Target, a bacterial TIR domain-containing protein: MPDVFISYATTDGGIADFVHKHLSTDGLNVFMAGISLSPGVPWSQEIRSKLDISPWVIFLASEAACCSPYVQQELGMALHGNKHVIPIVWDMEPSRLPGWIKELQAVDLRRATLDQIREKFTEIANVIKQDKTNGWLIAGALLGALIYLASRK

Starting design, a 94-residue minibinder: MSEEDIRRAIEEARREDARLEASARSSDPEYRRRKAAERIREIFELVARVYPDSPAGEEAARVRRSGQLRDPTDAFFALELLLDRERARRRRRR

Computed backbone of the complex, before any changes:
Amino acid sequence: MPDVFISYATTDGGIADFVHKHLSTDGLNVFMAGISLSPGVPWSQEIRSKLDISPWVIFLASEAACCSPYVQQELGMALHGNKHVIPIVWDMEPSRLPGWIKELQAVDLRRATLDQIREKFTEIANVIKQDKTNGWLIAGALLGALIYLASRK
Amino acid sequence: MSEEDIRRAIEEARREDARLEASARSSDPEYRRRKAAERIREIFELVARVYPDSPAGEEAARVRRSGQLRDPTDAFFALELLLDRERARRRRRR
Repeated sequence: MPDVFISYATTDGGIADFVHKHLSTDGLNVFMAGISLSPGVPWSQEIRSKLDISPWVIFLASEAACCSPYVQQELGMALHGNKHVIPIVWDMEPSRLPGWIKELQAVDLRRATLDQIREKFTEIANVIKQDKTNGWLIAGALLGALIYLASRK
Repeated sequence: MSEEDIRRAIEEARREDARLEASARSSDPEYRRRKAAERIREIFELVARVYPDSPAGEEAARVRRSGQLRDPTDAFFALELLLDRERARRRRRR
């Protein structure tokens, strides 16, 4: 049963592997959802079922990922399913995120060093672990603080 | 030689490392680490050659000399990040 679902375009495998490694090192069950950019290729049944049972979704937001019509469809459904959706940007302006994703506060890595990026994913892992232990109210407050502190840099 | 050629090399090295990891029961873990390190070193050398007088090339040369990126997963991401940031700098100077 995944603690966190990572949605990413298959062309962004490097950051996806990095995120998977660092979240898994902190003891979370991580599901990797590589999304095809080929037109007409929908998400598999396995990917959709894993999304359905995962309380946390990390969306690795590249230009490629944001252009996938299936990303917008499946993540929009996840948001209505009372999941925490965290967009991550490292190469694009957060203001370029698609409409409803832009309403979410993204974690902005564009100016972060590799060490700072590791630290931010450790903090995200801690928020997710607190959610498992203490419930949504506390996790929501910690996530807000994480995003606020990340935006001050 | 182009940025796209370097990105293809990174992806090929990442996929090869994943294949070796998947076969770990039949493969020497030390061999897997050596193969990844070899390919990572070669790719850092490519970056330094393609961008010799830019921030990306300077960072690539420094990291290669220091050995700071020992973990292959961190190294593959660091390489992609260097390329992404160099591309962004070049678009701004246009």

The target site combines helical residues, including Gly14, Asp17, Phe18, Lys21, Leu114 and Arg118, with loops carrying Trp90, Asp91 and Leu109 to Ala112. The binder meets it mainly with helix 4. All structures and binding effects here are computed, not measured.

Each candidate is compared with the parent, the best design so far. Mutations are always in the binder, and their contact partners are in the target.

## Candidate 1

What follows from changing leucine 69 to glutamine and threonine 73 to leucine? Loop residue Leu69 has no steady contact, while Thr73, in helix 4, rests against target Asp17, Phe18 and Lys21.

Prediction: The pair is predicted to impair binding. Leu73 loses Phe18, and binder Arg14 loses its salt bridge to target Asp17. The larger side chain may fit poorly here.

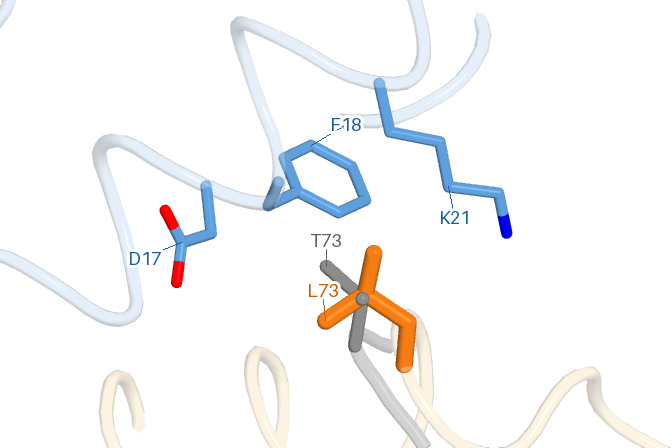
Threonine 73 to leucine beside Asp17, Phe18 and Lys21, with the old side chain gray, the new one orange and target residues blue. Each close-up shows one of several predicted models, with close polar atoms joined by dashes; the discussion ignores those that don't recur across predictions.

## Candidate 2

What about leucine 81 to methionine with arginine 87 to lysine, both in helix 4? Leu81 grazes target Trp90 and Ile117, and Arg87 forms a salt bridge with Asp91.

Prediction: Binding is predicted to be impaired. Met81 nestles against Trp90, Leu114 and Ile117, but Lys87 makes no lasting contact. The lost bridge may outweigh the added packing.

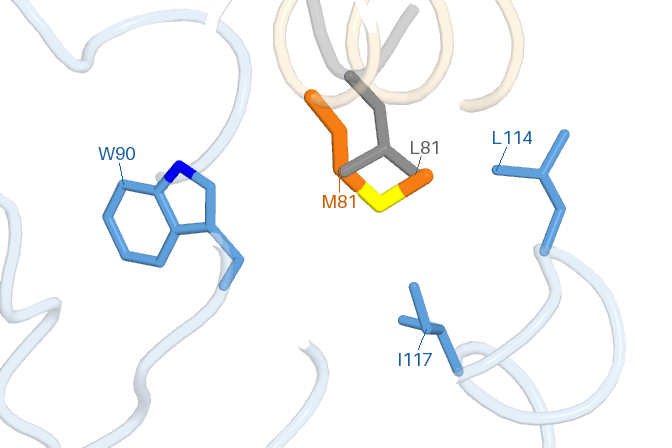
Leucine 81 to methionine, with target Trp90, Leu114 and Ile117.

## Candidate 3

How does the binder respond to arginine 14 to methionine and arginine 85 to glycine? From helix 1, Arg14 touches target Gly13 and pairs with Asp17. From helix 4, Arg85 hydrogen-bonds to the backbone of Leu109, Arg110 and Ala112.

Prediction: These mutations are predicted to impair binding severely, leaving no reliable placement. Neither new side chain can donate hydrogen bonds, so two polar anchors probably disappear together.

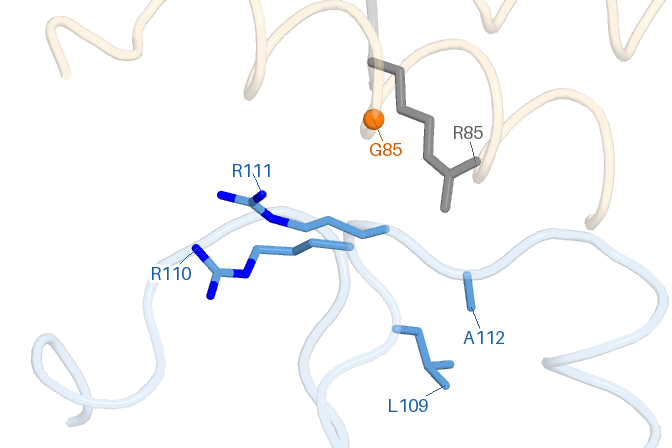
Arginine 85 to glycine, with target Leu109 to Ala112.

## Candidate 4

What happens with alanine 78 to serine and leucine 81 to arginine? In helix 4, Ala78 brushes target Leu114, and Leu81 lightly meets Trp90 and Ile117.

Prediction: This candidate is predicted to impair binding. Ser78 has no steady partner. Arg81 bonds to the backbone of Leu109, Arg110 and Ala112, while binder Arg85 loses its bonds to Leu109 and Ala112. The arginines seem to compete for one loop.

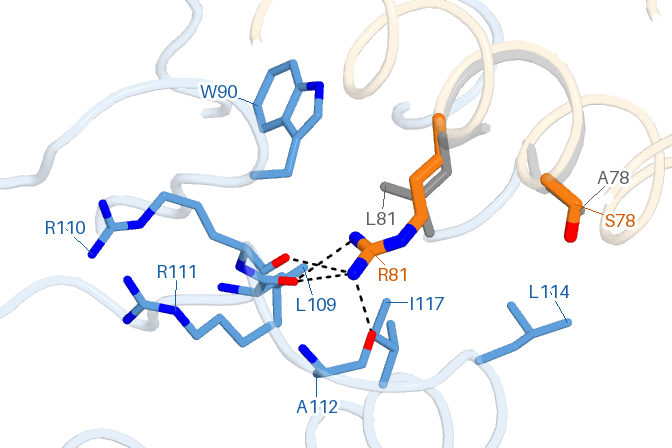
Leucine 81 to arginine and alanine 78 to serine, with target Trp90, Leu109 to Ala112, Leu114 and Ile117.

## Candidate 5

What comes of aspartate 71 to tyrosine, aspartate 74 to isoleucine and phenylalanine 77 to valine? Loop residue Asp71 pairs with target Lys21. In helix 4, Asp74 touches Phe18, bridges Lys21 and Arg118, and hydrogen-bonds to His22. Phe77 lies against Ile15, Phe18, Leu114 and Ile117.

Prediction: The trio is predicted to impair binding greatly, and no dependable complex emerges. Losing two charges and a large ring could explain this, though their shares cannot be separated.

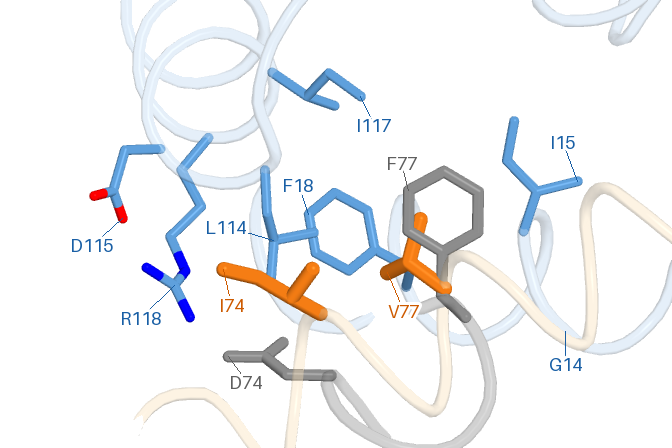
Aspartate 74 to isoleucine and phenylalanine 77 to valine, overlaid on the parent's pose near target Ile15, Phe18, Leu114 and Arg118.

## Candidate 6

Where do arginine 14 to glycine and phenylalanine 77 to leucine lead? Arg14 contacts target Gly13 and Asp17, and Phe77 occupies the hydrophobic patch around Phe18.

Prediction: Binding is predicted to be badly impaired, with the binder's position uncertain. Leucine may underfill the patch, while glycine removes a salt bridge and can loosen a helix.

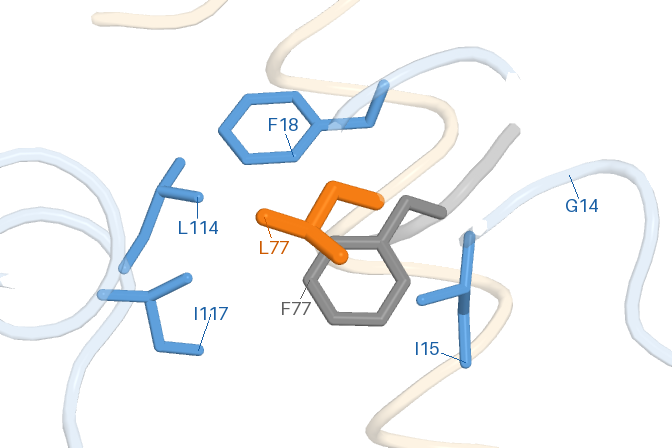
Phenylalanine 77 to leucine, with target Ile15, Phe18, Leu114 and Ile117.

## Candidate 7

What is the effect of aspartate 74 to tryptophan with arginine 85 to leucine? Asp74 engages target Lys21, His22 and Arg118, and Arg85 holds the Leu109 to Ala112 backbone.

Prediction: The changes are predicted to impair binding heavily. Trp74 leans on Phe18, Leu114 and Arg118, Leu85 meets Trp90 and Arg110, and binder Arg14 lets go of Asp17. Packing appears a poor substitute for the polar bonds.

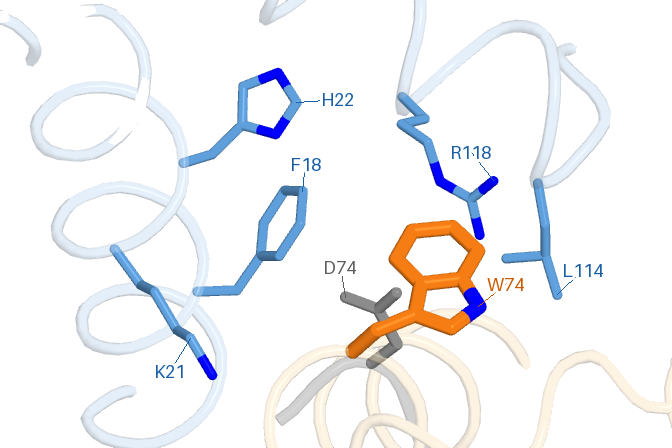
Aspartate 74 to tryptophan, with target Phe18, Lys21, His22, Leu114 and Arg118.

## Candidate 8

How do arginine 70 to proline and aspartate 84 to asparagine fare? Loop residue Arg70 has no steady partner. Asp84, in helix 4, hydrogen-bonds to target Trp90 and touches the similarly charged Asp91.

Prediction: The pair is predicted to improve binding, and this becomes the parent. Asn84 still touches Asp91, without the repulsion or the Trp90 bond. Pro70 makes no steady contact but may stiffen the loop. Either mutation could be responsible.

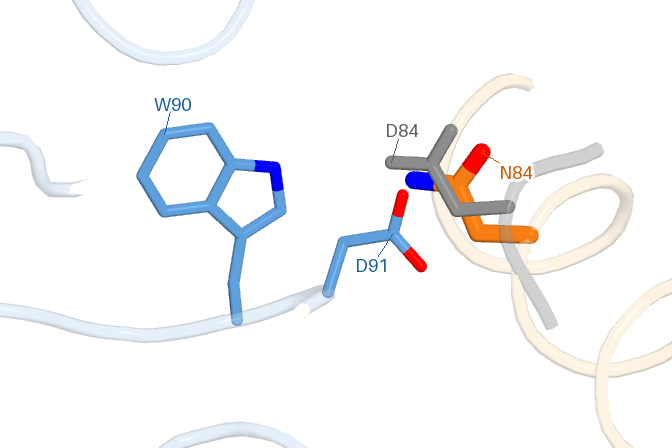
Aspartate 84 to asparagine, with target Trp90 and Asp91.

## Candidate 9

What follows from isoleucine 10 to valine, glutamate 80 to phenylalanine and asparagine 84 to aspartate? Ile10, in helix 1, has no regular contact. In helix 4, Glu80 skims target Gly14 and Asn84 touches Asp91.

Prediction: Together they are predicted to improve binding, and all three carry forward. Phe80 settles on Gly14, where the lack of a side chain plausibly leaves room for a ring. Asp84 regains the Trp90 bond, though near acidic Asp12 and Asp91. Binder Leu81 now rests on Trp90, and Val10 stays out of contact. No mutation can be credited individually.

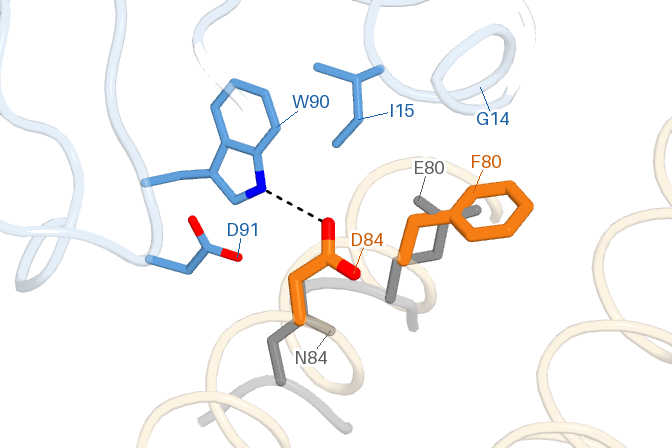
Asparagine 84 to aspartate and glutamate 80 to phenylalanine, with target Gly14, Ile15, Trp90 and Asp91.

## Candidate 10

What about serine 23 to alanine in helix 1 and leucine 69 to tyrosine in the loop? Neither residue steadily touches the target.

Prediction: This combination is predicted to impair binding. The replacements make no steady contacts either, so the interface offers no explanation.

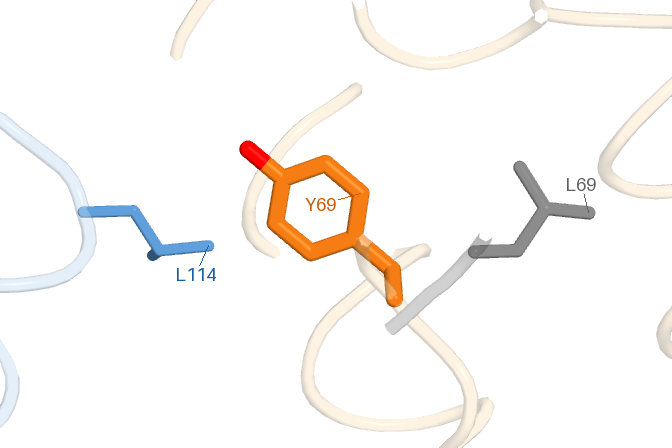
Leucine 69 to tyrosine, with target Leu114.

## Candidate 11

What happens with phenylalanine 77 to proline, leucine 81 to methionine and aspartate 84 to alanine? Phe77 covers the target's hydrophobic patch, while Leu81 and Asp84 both contact Trp90.

Prediction: Binding is predicted to be severely impaired, and the model finds no convincing arrangement. Proline removes the ring and probably distorts helix 4, while alanine gives up a hydrogen bond.

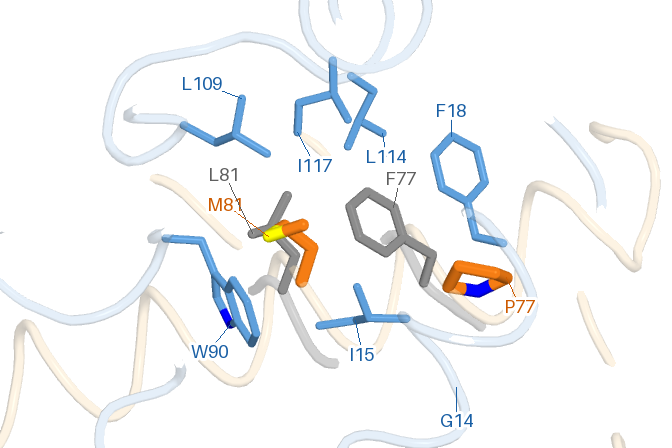
Phenylalanine 77 to proline and leucine 81 to methionine, with target Ile15, Phe18, Trp90, Leu114 and Ile117.

## Candidate 12

How do aspartate 74 to methionine and arginine 85 to asparagine play out? Asp74 bonds to target Lys21, His22 and Arg118, and Arg85 to the backbone of Leu109, Arg110 and Ala112.

Prediction: They are predicted to impair binding sharply. The binder shifts, with Met74 against Phe18, Leu114, Ile117 and Arg118, and Asn85 bonded to the Trp90 backbone instead. Methionine cannot form salt bridges, and asparagine probably lacks arginine's reach.

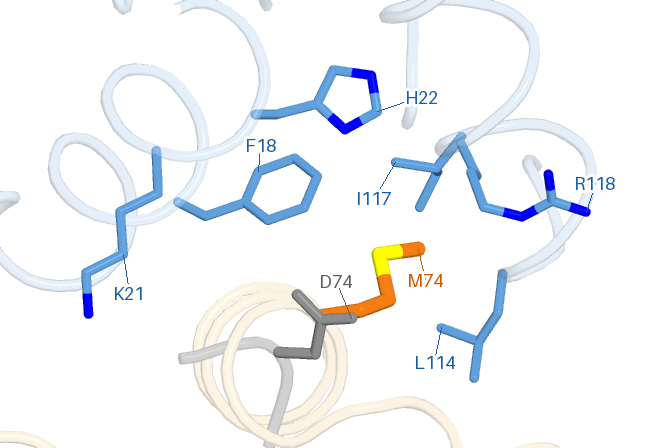
Aspartate 74 to methionine, with target Phe18, Lys21, His22, Leu114, Ile117 and Arg118.

## Candidate 13

What comes of arginine 14 to serine and threonine 73 to glutamate? Arg14 lies along target Gly13 and Gly14 and pairs with Asp17. Thr73 touches Asp17, Phe18 and Lys21.

Prediction: These mutations are predicted to impair binding greatly. Ser14 loses contact, and binder Asp74 loses its His22 bond. Glu73 gains a salt bridge to Lys21 but leaves Asp17 and Phe18, apparently a poor exchange.

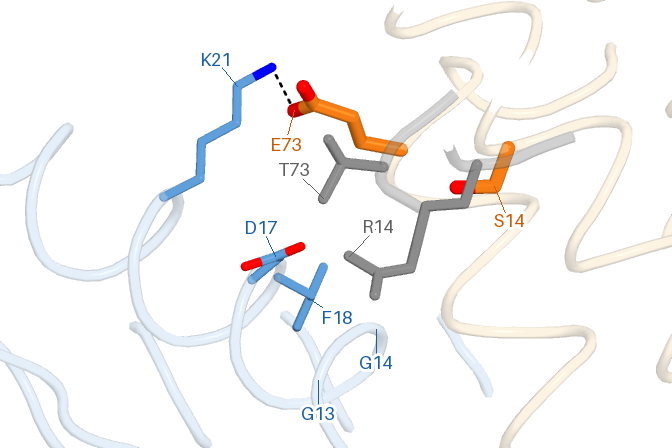
Threonine 73 to glutamate and arginine 14 to serine, with target Gly13, Gly14, Asp17, Phe18 and Lys21.

## Candidate 14

Where do arginine 65 to alanine, in helix 3, and alanine 78 to leucine, in helix 4, lead? Neither residue has a steady target contact in the parent.

Prediction: The two are predicted to improve binding, giving a new parent. Ala65 remains out of contact, and Leu78 just reaches target Leu114. Added hydrophobic surface may help, but so faint a contact explains little.

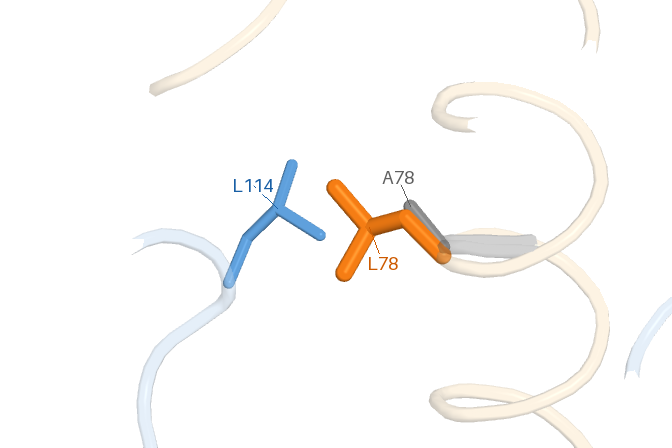
Alanine 78 to leucine, with target Leu114.

## Candidate 15

What is the effect of arginine 14 to asparagine with aspartate 74 to methionine? Arg14 forms a salt bridge with target Asp17, and Asp74 does so with Lys21 and Arg118.

Prediction: Binding is predicted to be heavily impaired, with no trustworthy placement. Both replacements are neutral, which probably strips away the charge pairing that orients the binder.

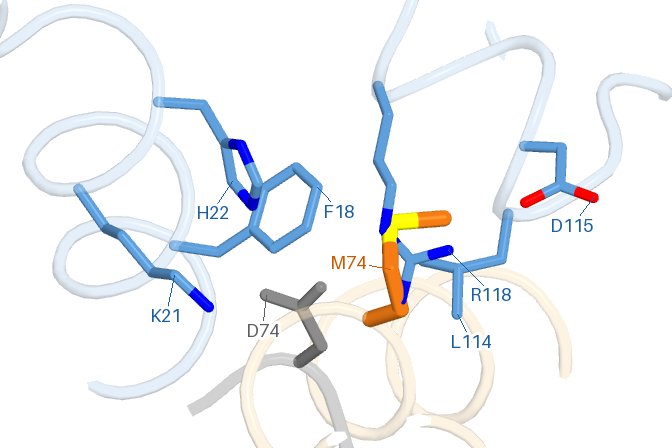
Aspartate 74 to methionine, overlaid on the parent's pose near target Phe18, Lys21, His22 and Arg118.

## Candidate 16

How does the binder respond to threonine 73 to alanine and aspartate 84 to arginine? Thr73 meets target Asp17, Phe18 and Lys21. Asp84 bonds to Trp90, close to Asp12 and Asp91.

Prediction: The pair is predicted to impair binding badly. Arg84 forms a salt bridge with Asp91 but leaves Trp90. Ala73 keeps only Lys21, and binder Asp74 loses its bridge to that lysine. These losses seem to outweigh the better charge match.

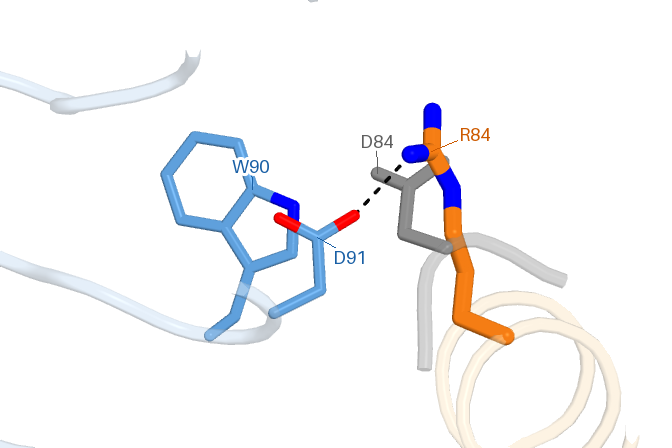
Aspartate 84 to arginine, with target Trp90 and Asp91.

## Candidate 17

What about phenylalanine 77 to methionine, phenylalanine 80 to leucine and arginine 85 to isoleucine? Phe77 sits in the hydrophobic patch, Phe80 covers target Gly14 and Ile15, and Arg85 grips the loop backbone.

Prediction: This set is predicted to impair binding severely. The binder moves, and its Arg14 loses Asp17. Met77 touches only Asp17 and Phe18, Leu80 loses contact, and Ile85 rests on Trp90, Leu109 and Arg110 without hydrogen bonds. Aliphatic groups apparently cannot reproduce the original fit.

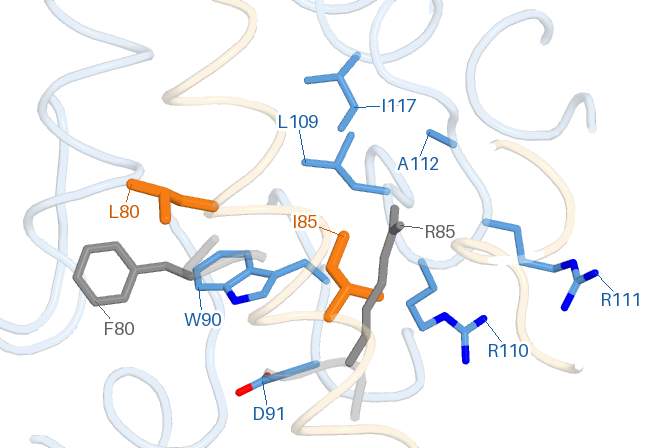
Arginine 85 to isoleucine and phenylalanine 80 to leucine, with target Trp90, Asp91 and Leu109 to Ala112.

## Candidate 18

What follows from aspartate 71 to tyrosine and aspartate 84 to asparagine? Asp71 pairs with target Lys21, and Asp84 hydrogen-bonds to Trp90 beside Asp91.

Prediction: They are predicted to impair binding greatly. Tyr71 only grazes Lys21, and Asn84 touches Trp90 and Asp91 without the hydrogen bond. Since Asn84 also appears in the improved candidate 8, the lost Lys21 bridge is the likelier cause, though the parents differ.

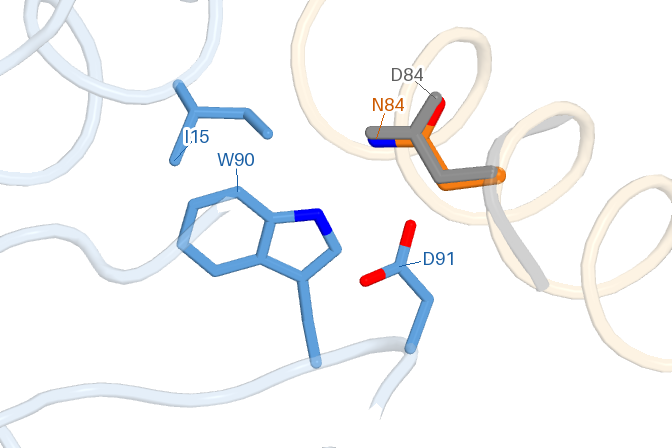
Aspartate 84 to asparagine, with target Ile15, Trp90 and Asp91.

## The resulting design

Candidate 14 is the best overall, with a confidently modelled interface and predicted binding far better than the start's. It carries Val10, Ala65, Pro70, Leu78 and Phe80. In this complex, Pro70 touches target Leu114, and binder Arg91 pairs with target Glu63.

Final sequence: MSEEDIRRAVEEARREDARLEASARSSDPEYRRRKAAERIREIFELVARVYPDSPAGEEAARVRASGQLPDPTDAFFLLFLLLDRERARRRRRR

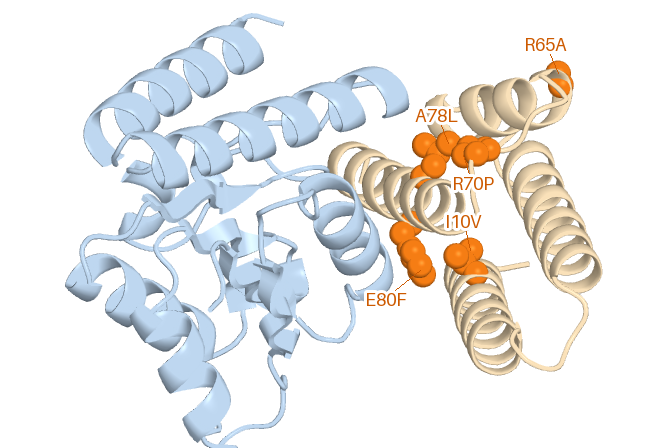
The whole final complex, target pale blue and binder pale orange, with side chains that differ from the start as orange spheres.

## What the target wants

Because mutations arrive in groups, each preference is an inference. The predictions favor an aromatic center on the binder: Phe77 against target Ile15, Phe18, Leu114 and Ile117, and Phe80 over Gly14 and Ile15. Beside it, they favor compact Thr73 at Phe18 and Leu81 at Trp90.

Around that center, they favor acids at binder positions 71 and 74, facing target Lys21 and, for Asp74, also His22 and Arg118. They favor arginine at 14 for target Asp17 and at 85 for the Leu109 to Ala112 backbone. Position 84 is less settled, since aspartate and asparagine each appear in an improved candidate.

The predictions argue against trading these charged anchors for hydrophobic or short neutral side chains, replacing the Phe77 ring, or adding a competing arginine at 81. New contacts tend not to help when established ones are lost in exchange.